The starting design was a 73-residue minibinder whose three helices lay against calmodulin from Euglenozoa, a calcium-sensing protein.

Target sequence: MADQLSNEQISEFKEAFSLFDKDGDGTITTKELGTVMRSLGQNPTEAELQDMINEVDQDGSGTIDFPEFLTLMARKMQDSDSEEEIKEAFRVFDKDGNGFISAAELRHIMTNLGEKLTDEEVDEMIREADVDGDGQINYEEFVKMMMSK

Starting design: SKAKERWPKAVLFVLIRELIDRYAEYSDDPELVERYKRKFKRATKDPDPSIFSLKVLMMTLKMHLYMAIEKSQ

In silico complex, binder last:
């Protein structure tokens, strides 16, 4: 799996590694690894966590290097988008909290994000998800669109 | 067909911005907050940002946000 990553994907993970490499010495502490694994919802037992630390920290240095980090991140990237993330996104798009995304809300959010979409492009996005043709996207239409990929 | 490509990226952009705002609230590392803001700004200016790069950015933000919340409590 990790050996099928493009050079650009590896570079993205290298940039990500630099966000955790506090000293710039090319390593991250194994103490931080345990916290990161729990933050990603892995919920390893203490024995599992210790086994992972022992596997990556074979010299007992208390650190992990980029190849070890890359392996961990590549495995986590296999997690697909969750319905919970889709729900969170819908809440942001639905500024009024009325259960619908309108063209006006979509255009406003995309503009604030720096996307300069024409009115036609916004209308295309609405039409992609708007099964009942009312010009708005409800939660069920949004989830169905995002999960169907 | 072009709208199908826009929705996944729009979702990631929205989530990443929300995570940055939340991280800025809890973080004691203003330099890292600014680093995330710059990475996000660069991504929004990219005419064709990859889903992979946006997911990596979101993952690292979630990790740092979790750490910041834990530390604040």
């Amino acid at each position: 799996m990790a050996d099928q990553l493009s050079n650009e994907q590896i570079s993205e993970f290298k940039e990500a590694f630099s966000l955790f490499d506090k000293d710039g010495d090319g390593t991250i502490t194994t103490k931080e690894l345990g916290t990161v694994m729990r933050s990603l919802g892995q919920n390893p037992t203490e024995a599992e966590l210790q086994d992972m630390i022992n596997e990556v920290d074979q010299d007992g240095s208390g650190t992990i290097d980029f190849p070890e980090f890359l392996t961990l991140m590549a495995r986590k990237m296999q997690d697909s988008d969750s319905e919970e993330e889709i729900k969170e996104a819908f809440r942001v798009f639905d500024k009024d909290g009325n259960g619908f995304i309108s063209a006006a809300e979509l255009r406003h959010i995309m503009t604030n994000l720096g996307e300069k979409l024409t009115d036609e492009e916004v209308d295309e996005m609405i039409r992609e998800a708007d099964v009942d043709g009312d010009g708005q996207i409800n939660y069920e239409e949004f989830v169905k669109m995002m999960m169907s990929k | 067909s072009k709208a199908k490509e826009r929705w996944p990226k729009a979702v990631l952009f929205v989530l990443i911005r929300e995570l940055i705002d939340r991280y800025a609230e809890y973080s004691d590392d203003p330099e890292l907050v600014e680093r995330y803001k710059r990475k996000f700004k660069r991504a929004t200016k990219d005419p064709d940002p990859s889903i992979f790069s946006l997911k990596v950015l979101m993952m690292t933000l979630k990790m740092h946000l979790y750490m910041a919340i834990e530390k604040s409590q």

All structures and binding effects described here were computed, not observed in experiments. Helix 1 lay along the target's C-terminal lobe, placing binder W7 among target F93, L106, M125, I137, F142 and M145. Helix 3 faced mainly the N-terminal lobe, where binder M63 met target F20, V36, L40 and M73. Helix 2 touched the target around E15 and L19. Each round mutated the parent sequence, meaning the best design up to that point, and was compared with it.

## Round 1: position 66

Mutating Y to F at position 66 left predicted binding about the same. This helix 3 ring kept its contact with target T35 and exchanged S39 for R38, suggesting that the hydroxyl contributed little. The parent sequence was kept.

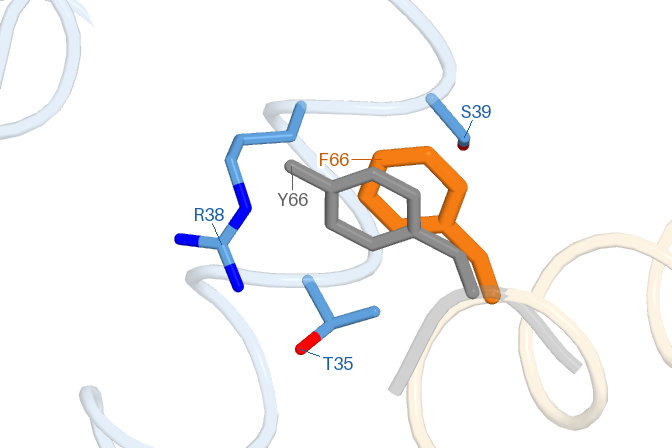
Y to F at position 66 beside target T35, R38 and S39, with the old side chain gray, the new one orange and target residues blue. The close-ups each come from a single predicted structure, whose polar contacts are dashed; the text goes by what most predictions agree on, which may be fewer bonds.

## Round 2: position 35

R to H at position 35, in helix 2, was computed to be neutral and was not adopted. Arginine had hydrogen-bonded to target S18, whereas the shorter histidine retained only the packing against L19. Those hydrogen bonds appeared dispensable.

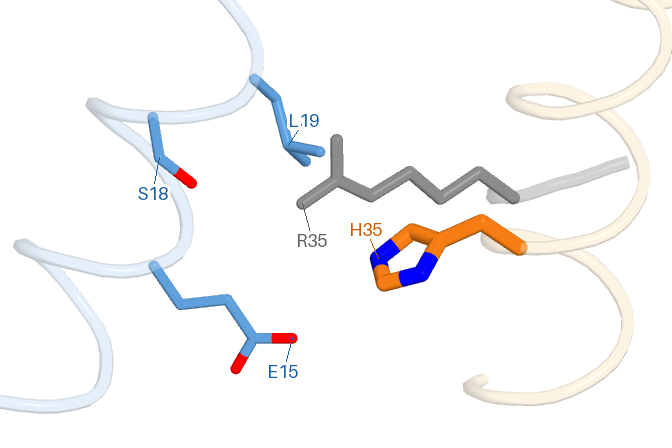
R to H at position 35, with target E15, S18 and L19.

## Round 3: positions 3, 14 and 63

Together, A to N at position 3, V to L at position 14 and M to L at position 63 were predicted to weaken binding greatly. The complex could no longer be modelled reliably, so the new contacts were unknown. The original residues had touched both target lobes, and no single mutation could be blamed. All were discarded.

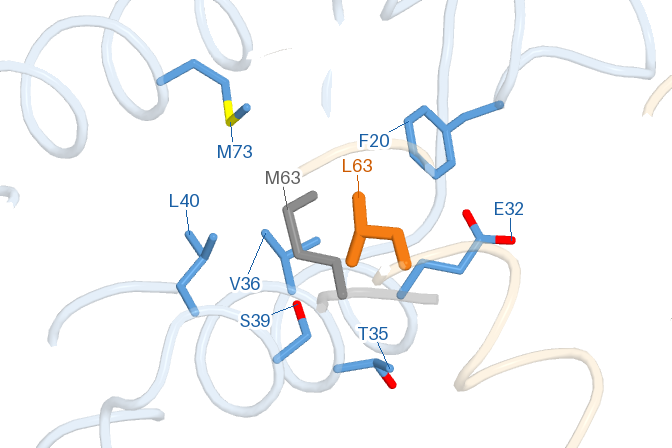
M to L at position 63, with target F20, E32, T35, V36, S39, L40 and M73.

## Round 4: position 15

Predicted binding was weaker with L to M at position 15. Leucine, in helix 1, had rested against target E85, E88 and A89. Methionine lost E85, and other contacts along the helix rearranged. The branched leucine may have fitted this surface better, and it stayed.

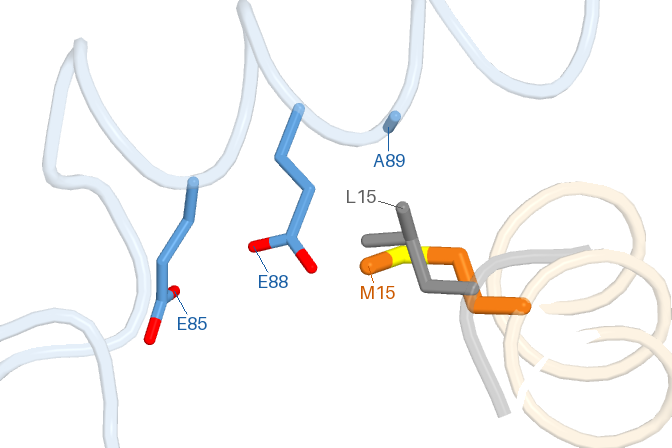
L to M at position 15, with target E85, E88 and A89.

## Round 5: positions 13, 58 and 62

The combination of F to Y at position 13, M to F at position 58 and K to H at position 62 was computed to be unfavorable. Binder Y13 added contact with target K116, and binder F58 settled against target E85, I86 and A89. However, histidine, shorter than lysine and mostly uncharged, lost the salt bridge to target E85. That loss may have outweighed the added packing, though it was not tested alone. The set was dropped.

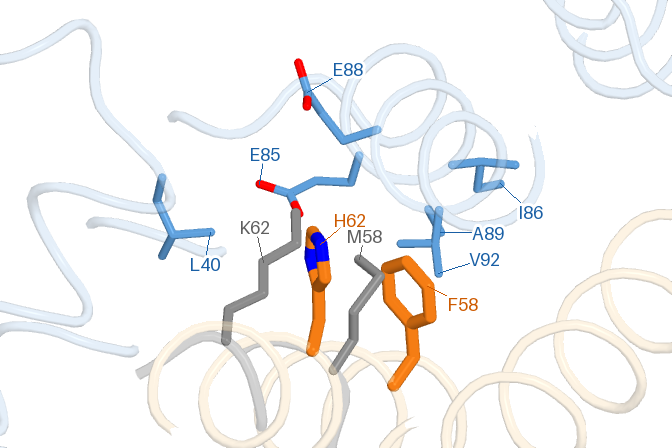
K to H at position 62 and M to F at position 58, with target L40, E85, I86, E88, A89 and V92.

## Round 6: position 17

R to V at position 17 was expected neither to help nor to hurt. In helix 1, arginine had hydrogen-bonded to the backbone of target N112 and lain against L113, which valine only grazed. These contacts seemed to matter little, and the parent sequence stood.

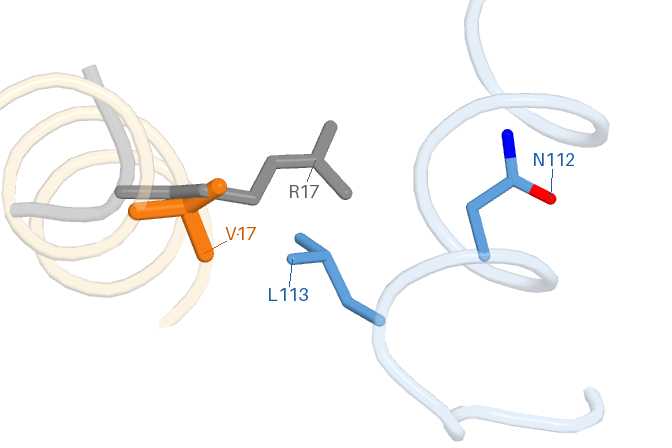
R to V at position 17, with target N112 and L113.

## Round 7: position 55

Predicted binding hardly moved with K to R at position 55, in helix 3. Both positively charged side chains lay against target M77 and formed a salt bridge with D81. Lysine was retained.

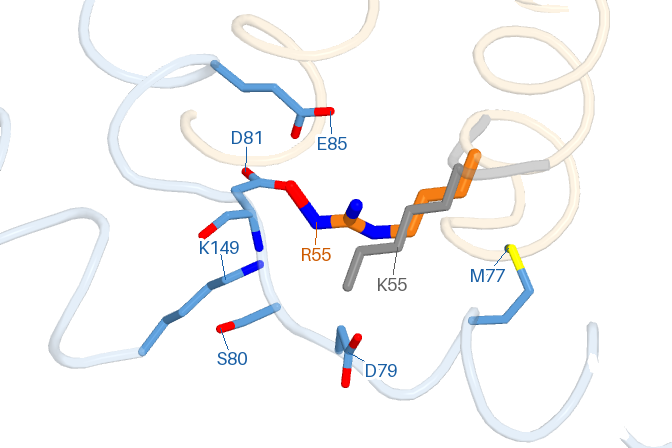
K to R at position 55, with target M77, D79, S80, D81, E85 and K149.

## Round 8: position 14

V to T at position 14 was expected to hurt binding. Valine, in helix 1, had touched target V92 and F93, but threonine kept only V92. The two are similar in shape, so the likely cost was placing a hydroxyl against a hydrophobic patch. The mutation was rejected.

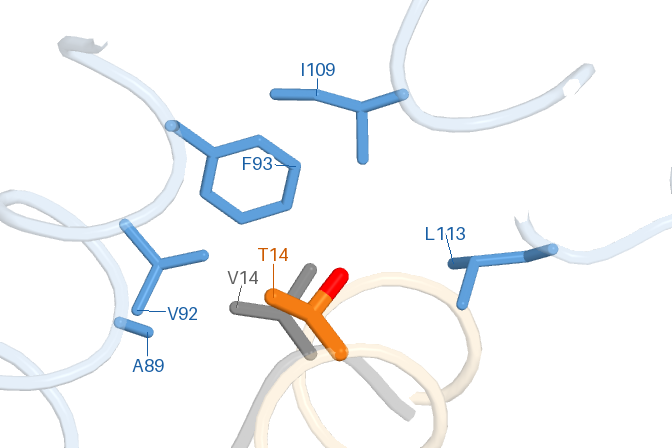
V to T at position 14, with target A89, V92, F93, I109 and L113.

## Round 9: positions 15, 39 and 63

With L to T at position 15, K to M at position 39 and M to V at position 63, predicted binding was much weaker. No dependable model of the complex emerged. The mutations shortened two hydrophobic side chains and removed the charge that had paired with target E15. As in round 3, binder M63 was among the residues replaced, but its role was not isolated. None was carried forward.

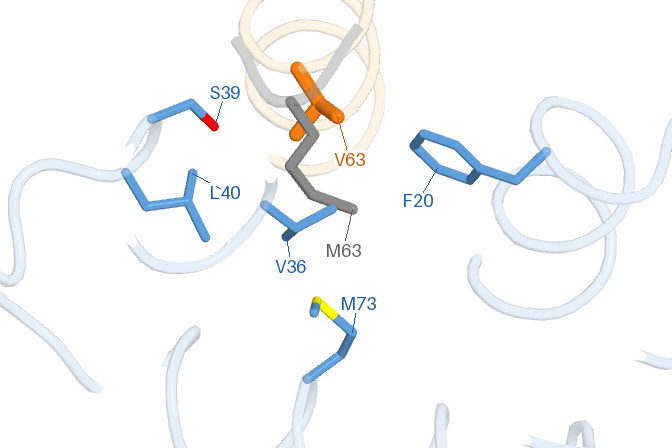
M to V at position 63, with target F20, V36, S39, L40 and M73.

## Round 10: position 3

A to V at position 3 made no appreciable difference to predicted binding. Near the start of helix 1, alanine had touched target E124, M125 and E128, while valine met only E128. The extra bulk brought no evident benefit, and alanine remained.

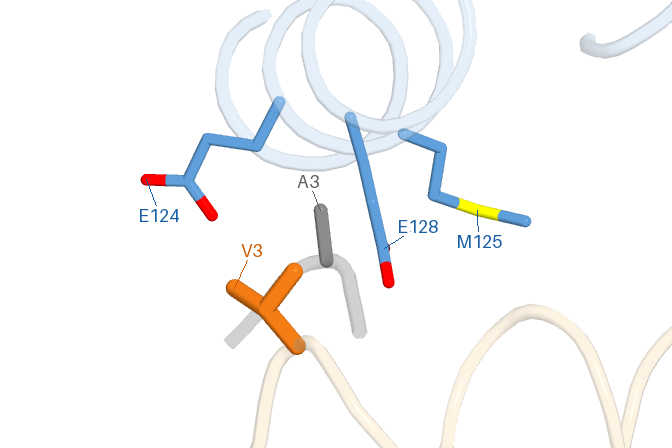
A to V at position 3, with target E124, M125 and E128.

## Round 11: positions 8, 48 and 57

P to R at position 8, D to N at position 48 and L to R at position 57 were jointly predicted to strengthen binding greatly. In helix 3, leucine had made no lasting target contact, whereas binder R57 formed salt bridges with target E8 and E12. Position 8 still only brushed target M146, and loop position 48 remained without stable contacts. Elsewhere, binder S1 and K4 gained hydrogen bonds to target E128 and the M145 backbone, respectively.

The new salt bridges offered a plausible explanation, but removing proline may also have steadied helix 1, and every mutation made the binder more positive toward an acidic target. Credit could not be divided. This design became the parent sequence.

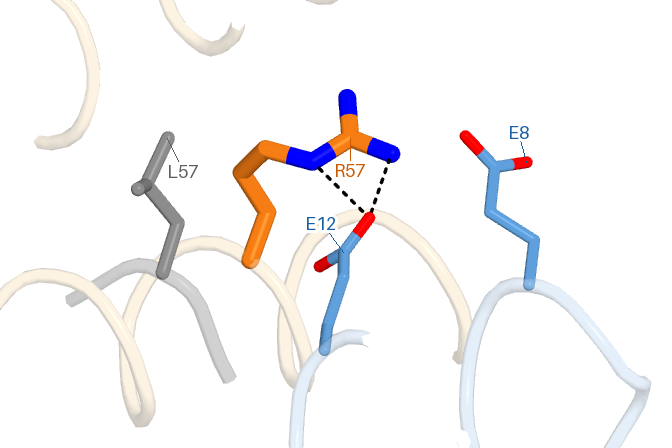
L to R at position 57, with target E8 and E12.

## Round 12: positions 7, 62 and 67

Combining W to I at position 7, K to M at position 62 and M to D at position 67 was computed to be strongly unfavorable. Tryptophan had filled a hydrophobic pocket and hydrogen-bonded to the backbone of target M125. Isoleucine reached only M125 and M146. Binder M62 could not keep the salt bridge to target E85, binder D67 lost contact with target F20, and the binder shifted on the target. Emptying the pocket was probably costly, although any of the mutations could have contributed. The parent sequence was unchanged.

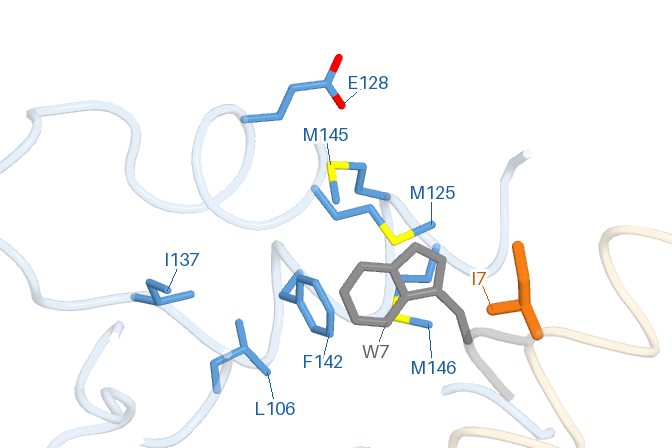
W to I at position 7, with target L106, M125, E128, I137, F142, M145 and M146.

## Round 13: position 52

F to P at position 52 was expected to help binding. Phenylalanine had lain against target L5, Q9 and M77, while proline only skimmed Q9 and M77. Nearby, binder K55 gained a hydrogen bond to the backbone of target M77. The contacts did not readily explain the gain, though proline often suits the first turn of a helix and may have done so in helix 3. The mutation joined the parent sequence.

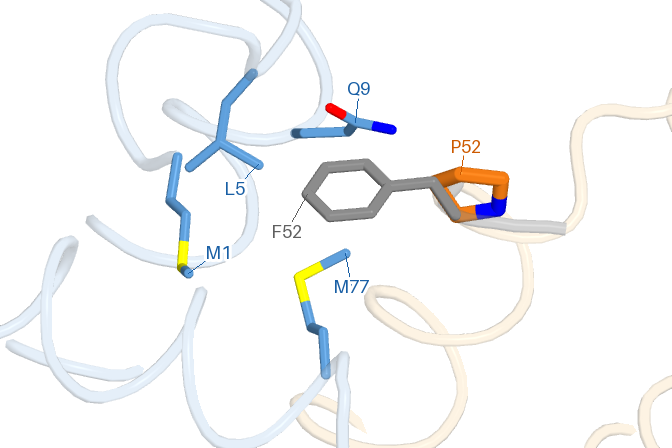
F to P at position 52, with target M1, L5, Q9 and M77.

## Round 14: position 3

A to I at position 3 was computed to be neutral. Isoleucine added target M125 to alanine's contacts with E124 and E128, but binder S1 lost its hydrogen bond to target E128. As with valine, a larger side chain offered no net advantage and was not kept.

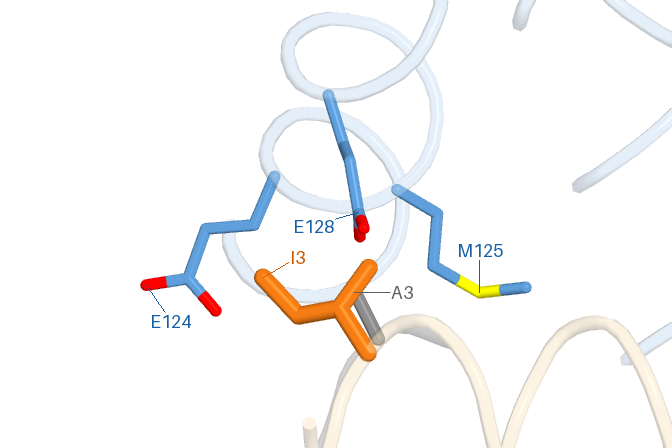
A to I at position 3, with target E124, M125 and E128.

## Round 15: position 53

After S to D at position 53, predicted binding was essentially unchanged. Both residues hydrogen-bonded to target Q9 from the start of helix 3, so either polar group seemed adequate. Serine stayed.

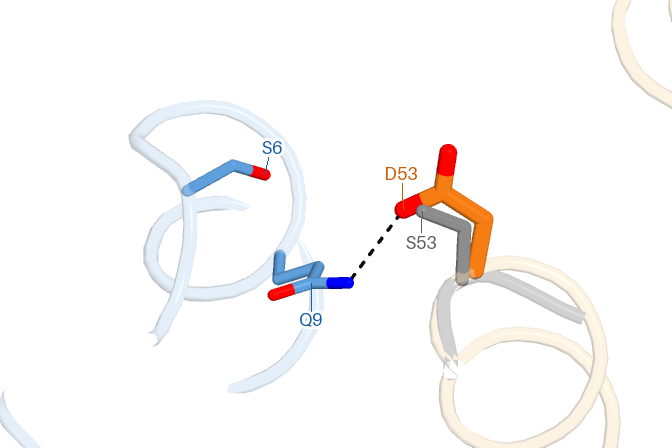
S to D at position 53, with target S6 and Q9.

## Round 16: position 14

V to I at position 14 had no clear effect on predicted binding and was set aside. Isoleucine preserved the contacts with target V92 and F93 and also reached I109. Read alongside the threonine result, this suggested that nonpolar character mattered more than a small increase in size.

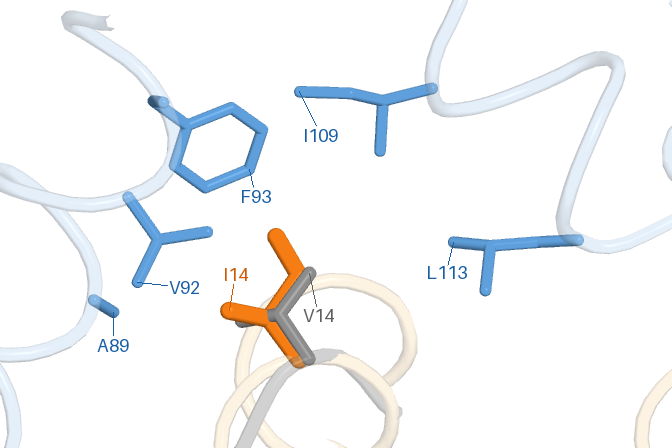
V to I at position 14, with target A89, V92, F93, I109 and L113.

## Round 17: position 55

K to R at position 55, now in the updated parent sequence, was expected to leave binding much as it was. Arginine kept the salt bridge to target D81 but lost lysine's packing against M77 and its hydrogen bonds to the M77 and D79 backbone. The charge pair may have been sufficient. Lysine was retained.

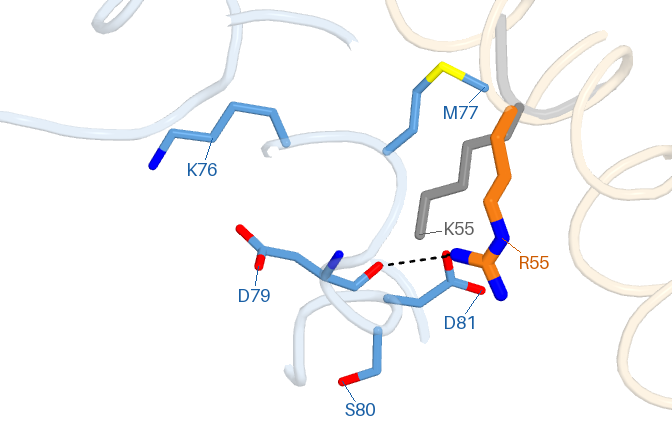
K to R at position 55, with target K76, M77, D79, S80 and D81.

## The final design

The best design came from round 13. It carried P to R at position 8, D to N at position 48, F to P at position 52 and L to R at position 57. Its interface was modelled with confidence, and its predicted binding was much stronger than that of the starting design.

Final design: SKAKERWRKAVLFVLIRELIDRYAEYSDDPELVERYKRKFKRATKDPNPSIPSLKVRMMTLKMHLYMAIEKSQ

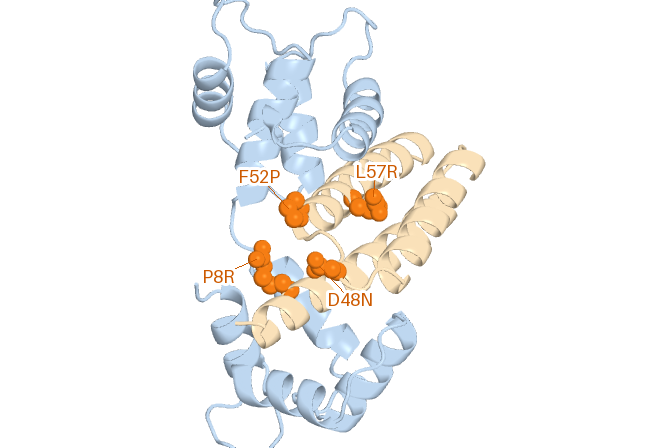
The whole final complex, with the target pale blue, the binder pale orange and side chains that differ from the start as orange spheres.

The predictions favored a binder with hydrophobic side chains in both target lobes and positive charges beside the target's acidic residues. In helix 1, this meant tryptophan at position 7, valine or isoleucine at 14 and leucine at 15. In helix 3, it meant proline at 52 and methionine at 63, with lysine or arginine at 55 facing target D81, arginine at 57 facing target E8 and E12, and lysine at 62 facing target E85. Support for binder W7, R57, K62 and M63 came only from contacts and combined mutations. Binder positions 3, 17, 35, 53 and 66 tolerated the single substitutions tried.

The predictions argued against a polar residue at binder position 14, methionine at 15, and combinations that shrank W7, replaced M63 or removed the charge at 62.